Target: UDP-N-acetylglucosamine transferase subunit ALG13

Target sequence: MADEQNLVFVTVGTTSFDRLVETASSPTICEVFKRLGYKKLLLQIGRGEFEPETCSTGQFTVEYYRYKESIADDIRRASLVISHAGSGTTLEALQAGRHLIVVINEDLMGNHQFELAKQLAKDNHLYYSTCSSLQDVLEDQDLSNLVPFPPGNPKVFGSYMNSVMGLSDK

Starting minibinder sequence: MRRITEEDVRRAGKAFRERLEKEGNLEEVAREVLRELVEEAGIKNPEERLEKFKRDPDIPLLFLKEGYV

The predicted pose of the binder on its target:
């Protein structure tokens, strides 16, 4: 099963990011996944036009799909999530306790769209990458050094807000 | 005015996440959503109390973390 097969889950949400899908499913990157001990690559490709080659061998499987009602099960089963810079997907993967690489669109470097990923990487909750640097990140960065992202606590935050605002629920 | 509830925080967190994907500026979106949250609770002239949040560099990340659920 995916949990026992060291799954890499690549997701682009409801958008298209053909370059990420093509890069992550390329022979070069798939050889890196195999060397790292992963057994399966599953890609959620959204609206993208590029369809990766599928394969199923005794050593390694590549599959893809466009949409499901939820990607949560694939996130939870994955050993590694490689995601576009969507804030919802980023937080969902971190809250599930998964190792996460966020791949930033190189055409968008230097604007605010990926500020979330930069903040979380600064705190060592994820590594960020571009498509062109993905191989180096996979080979050079130790995923076990990532710091777990704690689950949210809306009750604690609400109480803090009430205290600061003088609404007194102490 | 009324207390800020767990449900208020969850709703604000969802709005924060959605706007951040559109606008991309973490600090600006966090401030906007926090202001709306306190206004919905009926707090008038909250600016003095909100100044504490504006000066704490970790508040946008804390709101993101604690309000996401």
């Amino acid at each position: 099963m995916a949990d026992e097969q060291n799954l890499v889950f690549v997701t682009v949400g409801t958008t298209s990011f053909d370059r990420l899908v093509e890069t992550a499913s390329s022979p070069t990157i798939c050889e890196v996944f195999k060397r790292l001990g992963y057994k399966k690559l599953l890609l959620q490709i959204g609206r993208g036009e590029f369809e990766p080659e599928t394969c199923s061998t005794g050593q390694f499987t590549v599959e893809y799909y466009r949409y499901k009602e939820s990607i949560a099960d694939d996130i939870r089963r994955a050993s590694l999530v490689i995601s576009h810079a969507g804030s919802g997907t980023t937080l969902e993967a971190l809250q599930a306790g998964r190792h996460l690489i966020v791949v930033i669109n190189e055409d968008l470097m230097g604007n605010h769209q990926f500020e979330l990923a930069k903040q979380l990487a600064k705190d060592n909750h994820l590594y960020y990458s571009t498509c062109s640097s993905l191989q180096d990140v996979l080979e050079d960065q130790d995923l076990s050094n990532l710091v777990p992202f704690p689950p949210g606590n809306p009750k604690v935050f609400g109480s803090y807000m009430n205290s600061v605002m003088g609404l007194s629920d102490k | 005015m009324r207390r800020i509830t767990e449900e208020d925080v969850r709703r604000a967190g969802k709005a924060f996440r959605e706007r951040l994907e559109k606008e991309g500026n973490l600090e600006e979106v966090a401030r906007e959503v926090l202001r709306e949250l306190v206004e919905e609770a009926g707090i008038k002239n909250p600016e003095e109390r909100l100044e504490k949040f504006k000066r704490d560099p970790d508040i946008p990340l804390l709101f993101l973390k604690e309000g996401y659920v």

Nothing here has been measured: all structures and effects on binding are computed predictions.

## Design 1: Ile4Arg

Ile4, in the binder's N-terminal loop, rests on target Met161 and makes a backbone hydrogen bond to target Asn162. The Ile4Arg replacement lowers the binder's predicted affinity, so the starting design remains the current lead. The arginine cannot be placed reliably, but a charged side chain plausibly suits this methionine surface poorly.

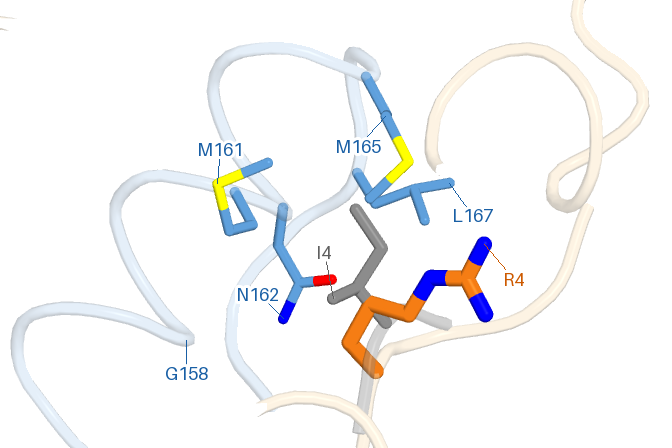
Ile4Arg near target Met161, Asn162 and Met165, with the old side chain gray, the new one orange and target residues blue. Only one of the repeated predictions is pictured each time, with dashes for its possible hydrogen bonds; some don't hold up in repeat predictions, and the text doesn't count them.

## Design 2: Leu61Trp and Val69Ile

Binder Leu61, in helix 4, contacts target Gln119, while the C-terminal Val69 lies against target Gly152 and Pro154. The Leu61Trp/Val69Ile variant looks like a better binder in the model and becomes the current lead. The tryptophan spans target Gln119, Leu120 and Asp123, and the isoleucine keeps only target Pro154. The broader reach of the indole may explain the gain, though neither replacement is tested alone.

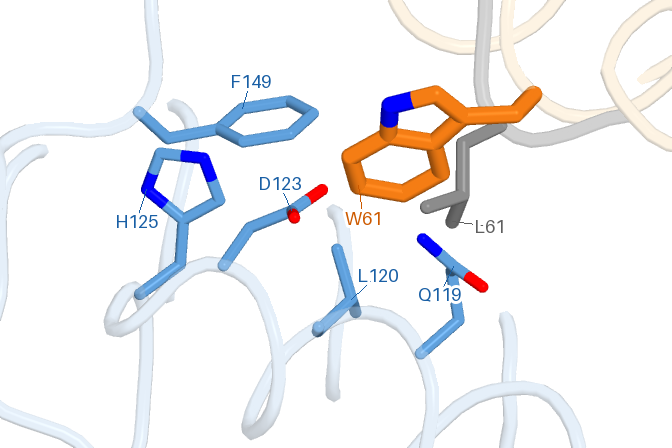
Leu61Trp beside target Gln119, Leu120 and Asp123.

## Design 3: Glu23Ser and Phe63Ile

Glu23, in a binder loop, has no stable partner on the target, and Phe63 in helix 4 sits against target Phe157. The predicted effect of Glu23Ser with Phe63Ile is neutral, and neither is kept. The serine only grazes target His112, while the isoleucine still meets target Phe157, suggesting that this contact does not need a second aromatic ring.

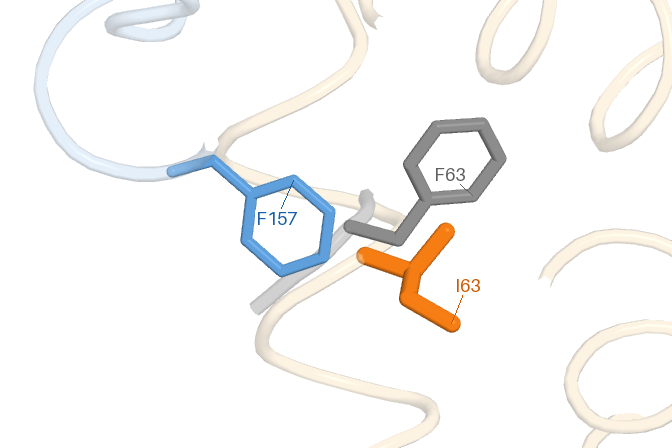
Phe63Ile beside target Phe157.

## Design 4: Leu20Ser and Leu26Trp

Binder Leu20 in helix 1 touches target Ser87, and Leu26 in helix 2 touches target Leu116. Together, Leu20Ser and Leu26Trp leave predicted affinity about the same, so the current lead stands. The serine hydrogen-bonds to the backbone of target Ser87 and Gly88, and the tryptophan covers target Glu115 and Leu116. The added contacts bring no clear benefit, perhaps because the new hydrogen bonds merely replace bonds to water.

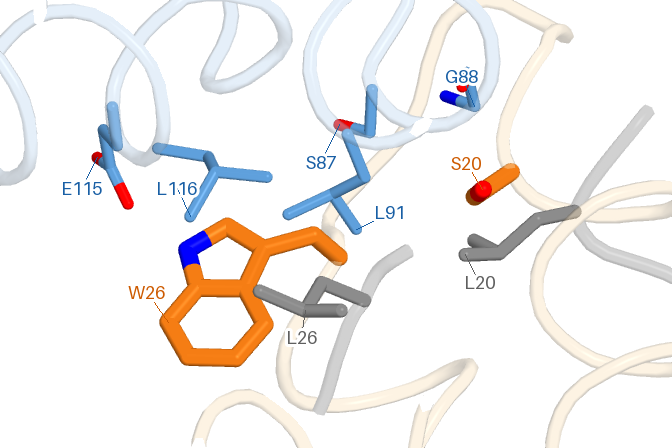
Leu20Ser and Leu26Trp with target Ser87, Gly88, Glu115 and Leu116.

## Design 5: Phe63Val

Phe63Val shrinks the binder's helix 4 side chain that leans on target Phe157. In the model, the variant looks neither better nor worse than the current lead, and it is set aside. Valine still reaches target Phe157, as isoleucine does, so a modest hydrophobic group appears sufficient here.

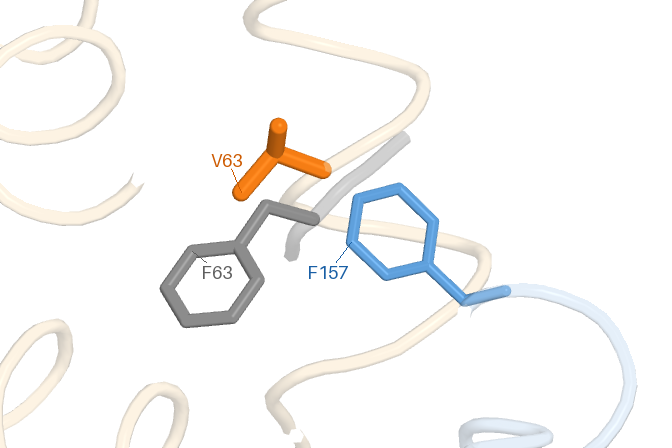
Phe63Val beside target Phe157.

## Design 6: Glu66Leu

Binder Glu66, in helix 4, contacts target Asn153 and Phe157 and shares a backbone hydrogen bond with the asparagine. The computed effect of Glu66Leu on binding is favorable, and it joins the current lead. Leucine preserves the hydrogen bond and the contact with target Phe157, while binder Asp56 and Ile59 now meet target Tyr160. The likely benefit is the removal of a carboxylate, which is costly to strip of water, from an aromatic surface.

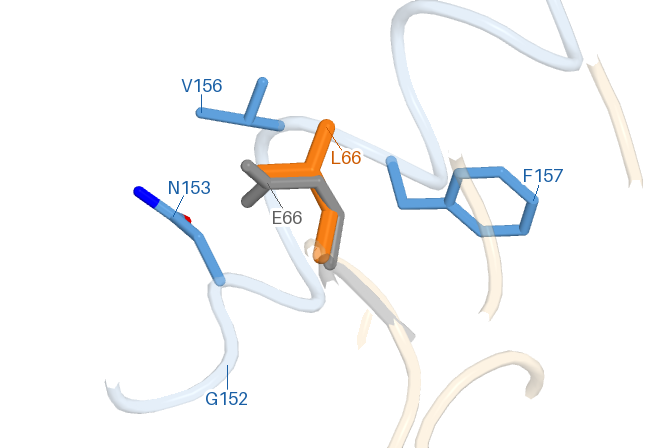
Glu66Leu with target Asn153, Val156 and Phe157.

## Design 7: Val9Ala, Ile59Leu and Leu64Val

Binder Val9 in helix 1 touches target Pro154 and Phe157; in helix 4, Ile59 touches target Tyr160 and Leu64 touches target Leu91. Val9Ala, Ile59Leu and Leu64Val together raise predicted affinity, and all three are carried forward. The alanine keeps both partners, the new leucine has no lasting contact, and the new valine adds target Leu116 and Phe149 to Leu91. Smaller side chains may let the helices settle more closely, but the credit cannot be divided.

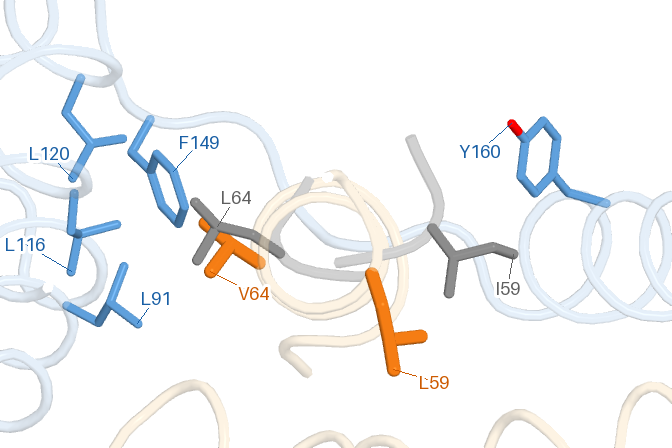
Leu64Val and Ile59Leu with target Leu91, Leu116, Phe149 and Tyr160.

## Design 8: Arg10Leu and Ile69Ser

Binder Arg10 in helix 1 and the terminal Ile69 both contact target Pro154, and the isoleucine also meets target Gly152. The Arg10Leu/Ile69Ser variant is predicted to bind less well than the current lead and is dropped. The leucine stays on target Pro154, whereas the serine leaves it for target Pro151 and a hydrogen bond to the Gly152 backbone. Binder Leu66 also loses its bond to target Asn153. Reduced nonpolar cover on target Pro154 may be responsible, although losing the arginine could matter too.

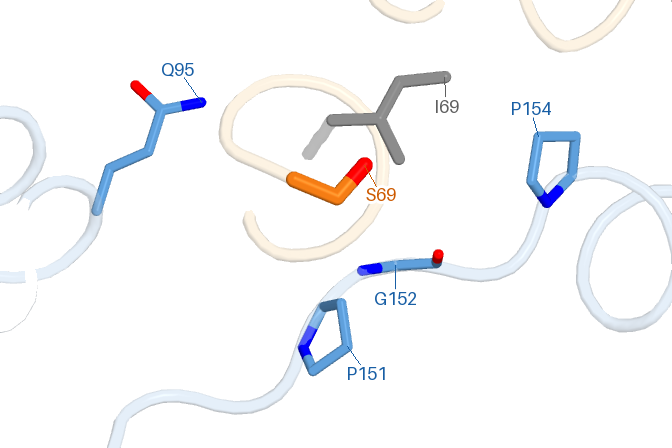
Ile69Ser with target Pro151, Gly152 and Pro154.

## Design 9: Ile4Thr, Leu26Met and Lys65Gln

Binder Ile4 lies on target Met161 and Met165 and bonds to Asn162. Binder Leu26 touches target Leu116, and Lys65 in helix 4 forms a salt bridge with target Asp123. The modelled effect of Ile4Thr, Leu26Met and Lys65Gln is strongly detrimental, and none is kept. The binder shifts: the threonine meets target Phe157 and Met161, and two helix 1 contacts with target Pro154 disappear. The methionine retains target Leu116, while the glutamine trades the salt bridge for a backbone bond to target Gly152. Either the weakened hydrophobic anchor or the lost charge pair could contribute.

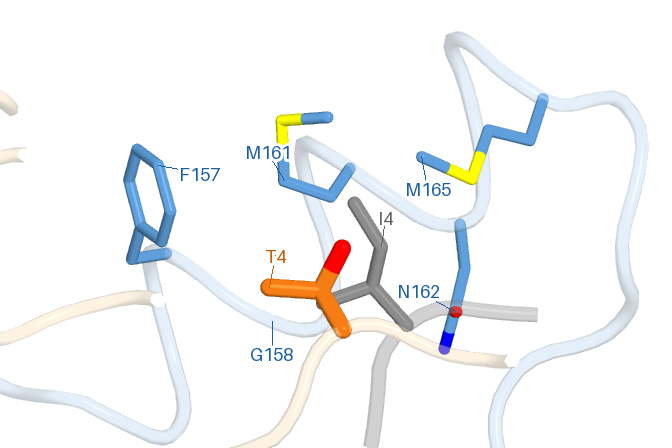
Ile4Thr with target Phe157, Met161, Asn162 and Met165.

## Design 10: Phe53Ile and Leu66Gln

Binder Phe53 in helix 3 covers target Met161, Val164 and Met165, and binder Leu66 rests on target Val156 and Phe157. Phe53Ile with Leu66Gln does not appreciably alter expected affinity, so the current lead is unchanged. The isoleucine reaches only target Val164; the glutamine keeps leucine's contacts and adds a hydrogen bond to the backbone of target Asn153. A loss and a gain may cancel, or position 66 may simply need to be uncharged.

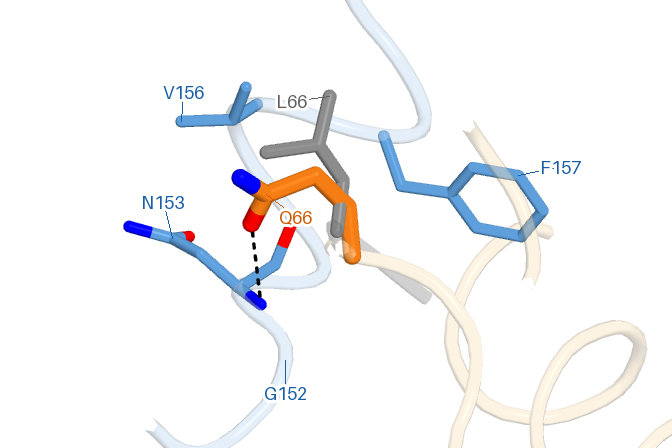
Leu66Gln with target Asn153, Val156 and Phe157.

## Design 11: Ala9Ile

Binder Ala9 faces target Pro154 and Phe157 from helix 1. The Ala9Ile variant looks like a worse binder than the current lead in the model, so alanine stays. Isoleucine adds target Gly158, but binder Leu37 loses target Met161 and binder Leu66 loses target Val156. The extra bulk probably props the surfaces apart, consistent with alanine succeeding valine in design 7.

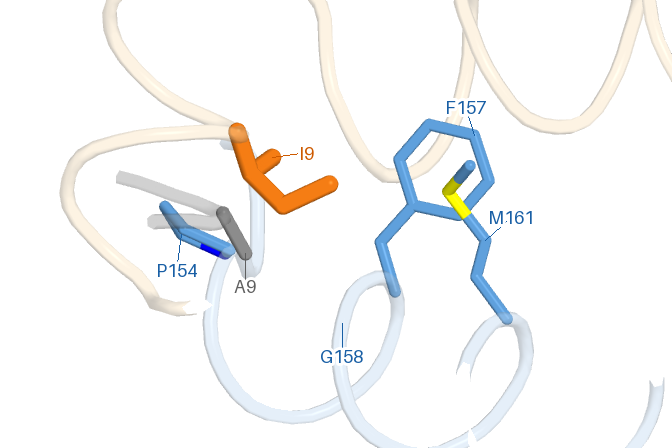
Ala9Ile with target Pro154, Phe157 and Gly158.

## Design 12: Leu26Asp, Tyr68Val and Ile69Leu

Binder Leu26 contacts target Leu116. In the binder's tail, Tyr68 lies on target Leu91 and Gln95 with a backbone bond to target Gly152, and Ile69 meets target Gly152 and Pro154. The predicted effect of Leu26Asp, Tyr68Val and Ile69Leu is detrimental, and the design is discarded. The aspartate hydrogen-bonds to target Ser87, the valine finds no stable partner, and the terminal leucine only brushes the target. Removing the tyrosine may loosen the tail, though the lost hydrophobic contact at position 26 is another candidate.

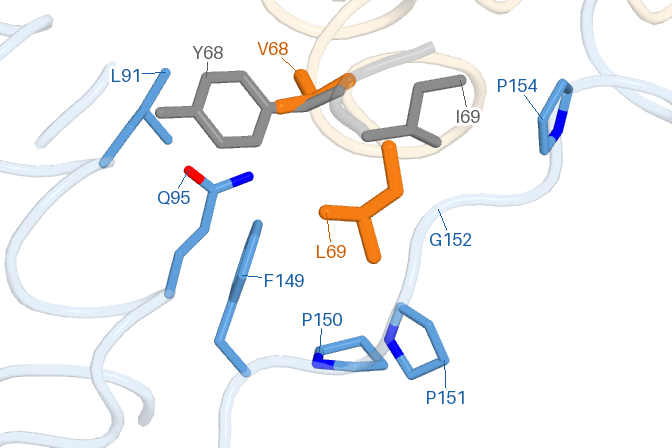
Ile69Leu and Tyr68Val with target Leu91, Gln95, Gly152 and Pro154.

## Design 13: Leu20Asn, Lys52Phe and Tyr68Thr

Binder Leu20 touches target Ser87, Lys52 in helix 3 touches target Val164 and Met165, and binder Tyr68 engages target Leu91, Gln95 and Gly152. Leu20Asn, Lys52Phe and Tyr68Thr sharply reduce computed affinity and are not kept. The asparagine hardly reaches target Ser87, the phenylalanine holds only target Val164, and the threonine gives up tyrosine's partners for target Phe157. This again hints that position 68 needs a large side chain, without isolating it.

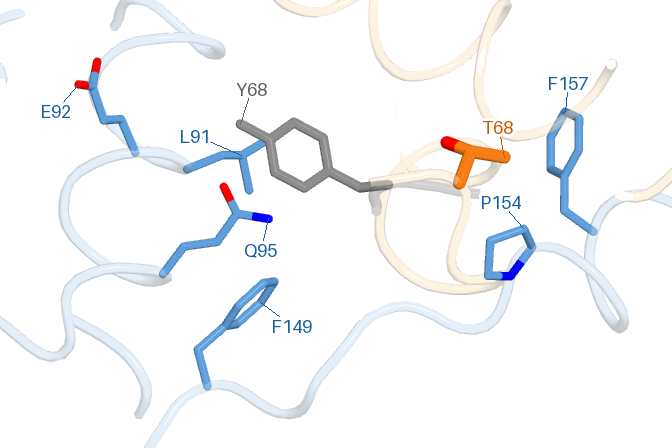
Tyr68Thr with target Leu91, Gln95 and Phe157.

## Design 14: Leu62Ile and Ile69Leu

Binder Leu62 in helix 4 sits on target Phe157 and Tyr160, and binder Ile69 on target Gly152 and Pro154. The Leu62Ile/Ile69Leu variant is modelled as a better binder and becomes the current lead. Both positions keep their partners, while target Met161 exchanges binder Ile4 and Leu37 for binder Leu59 and Phe63. Altered branching may refine the fit, but the contacts offer no clear explanation.

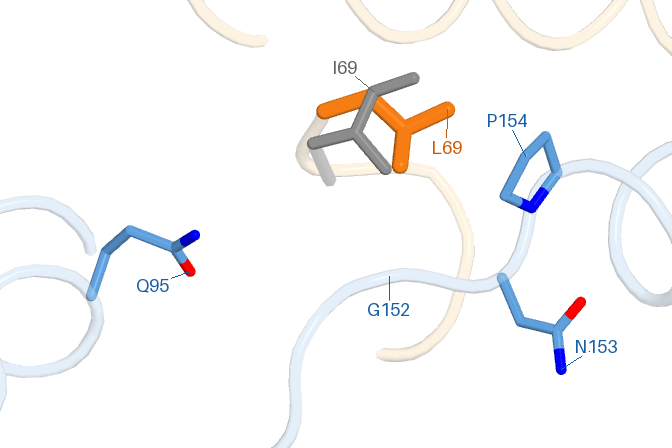
Ile69Leu with target Gly152, Asn153 and Pro154.

## Design 15: Ile4Thr

Binder Ile4 now contacts target Asn162 and Met165, with a backbone hydrogen bond to the asparagine. The predicted effect of Ile4Thr alone is strongly detrimental, so isoleucine stays. The threonine moves to target Phe157, Gly158 and Met161, and the binder shifts, its Glu6 and Arg10 leaving target Lys155 and Pro154. With arginine also disfavored, a sizeable nonpolar side chain here seems to hold the binder in register. This replacement could account for much of the loss in design 9.

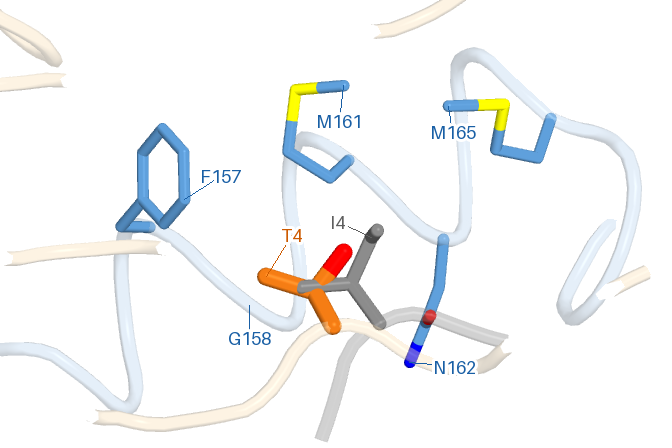
Ile4Thr with target Phe157, Gly158, Met161, Asn162 and Met165.

## Design 16: Arg49Val and Phe63Met

Binder Arg49 in helix 3 lies along target Met165 and Leu167 and hydrogen-bonds to the Met165 backbone; binder Phe63 touches target Phe157 and Met161. Arg49Val with Phe63Met decreases predicted affinity, and the current lead stands. The valine scarcely reaches target Met165, which also loses binder Lys52 and Phe53, and the new methionine keeps only target Phe157. Since position 63 tolerates other hydrophobic residues in earlier designs, losing arginine's reach and hydrogen bond is the likelier cause.

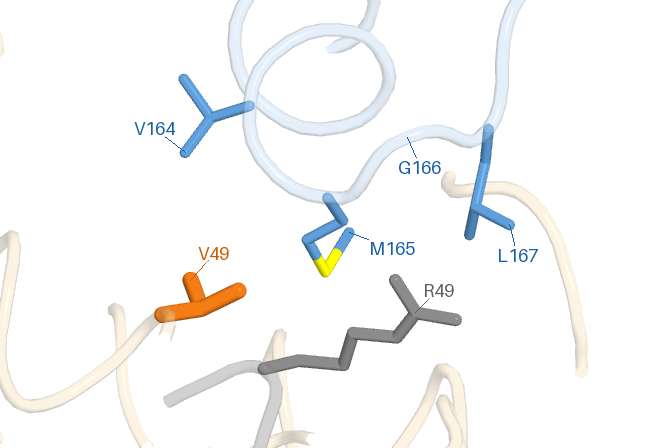
Arg49Val with target Val164, Met165 and Leu167.

## Final design and target preferences

Design 14 is the best overall and is predicted to bind far better than the start, with a confidently modelled interface. It carries Val9Ala, Ile59Leu, Leu61Trp, Leu62Ile, Leu64Val, Glu66Leu and Val69Leu.

Final sequence: MRRITEEDARRAGKAFRERLEKEGNLEEVAREVLRELVEEAGIKNPEERLEKFKRDPDLPWIFVKLGYL

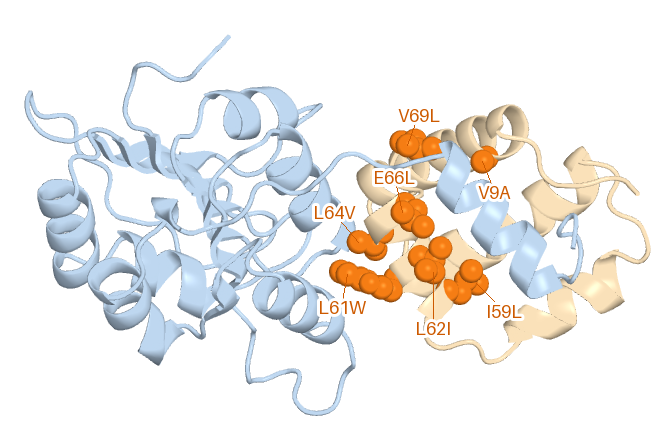
The final complex, with the target pale blue, the binder pale orange and side chains that differ from the start as orange spheres.

The predictions favor mostly nonpolar coverage of the target helix running from Pro154 through Phe157 and Met161 to Met165. On the binder, the best-supported choices are isoleucine at position 4, a small side chain at 9 and an uncharged one such as leucine at 66. Position 63 accepts hydrophobic residues of several sizes.

Evidence from combined replacements also favors arginine at binder position 49, branched aliphatic residues at 62 and 69, and Trp61, Val64 and Tyr68 against the target's Leu91, Gln95, Leu116 and Gln119.

The predictions argue against a polar or charged residue at binder position 4, bulk at 9 and a carboxylate at 66, and less certainly against short side chains at 49 and 68 or serine at 69. Extra contacts or hydrogen bonds alone do not reliably improve predicted binding.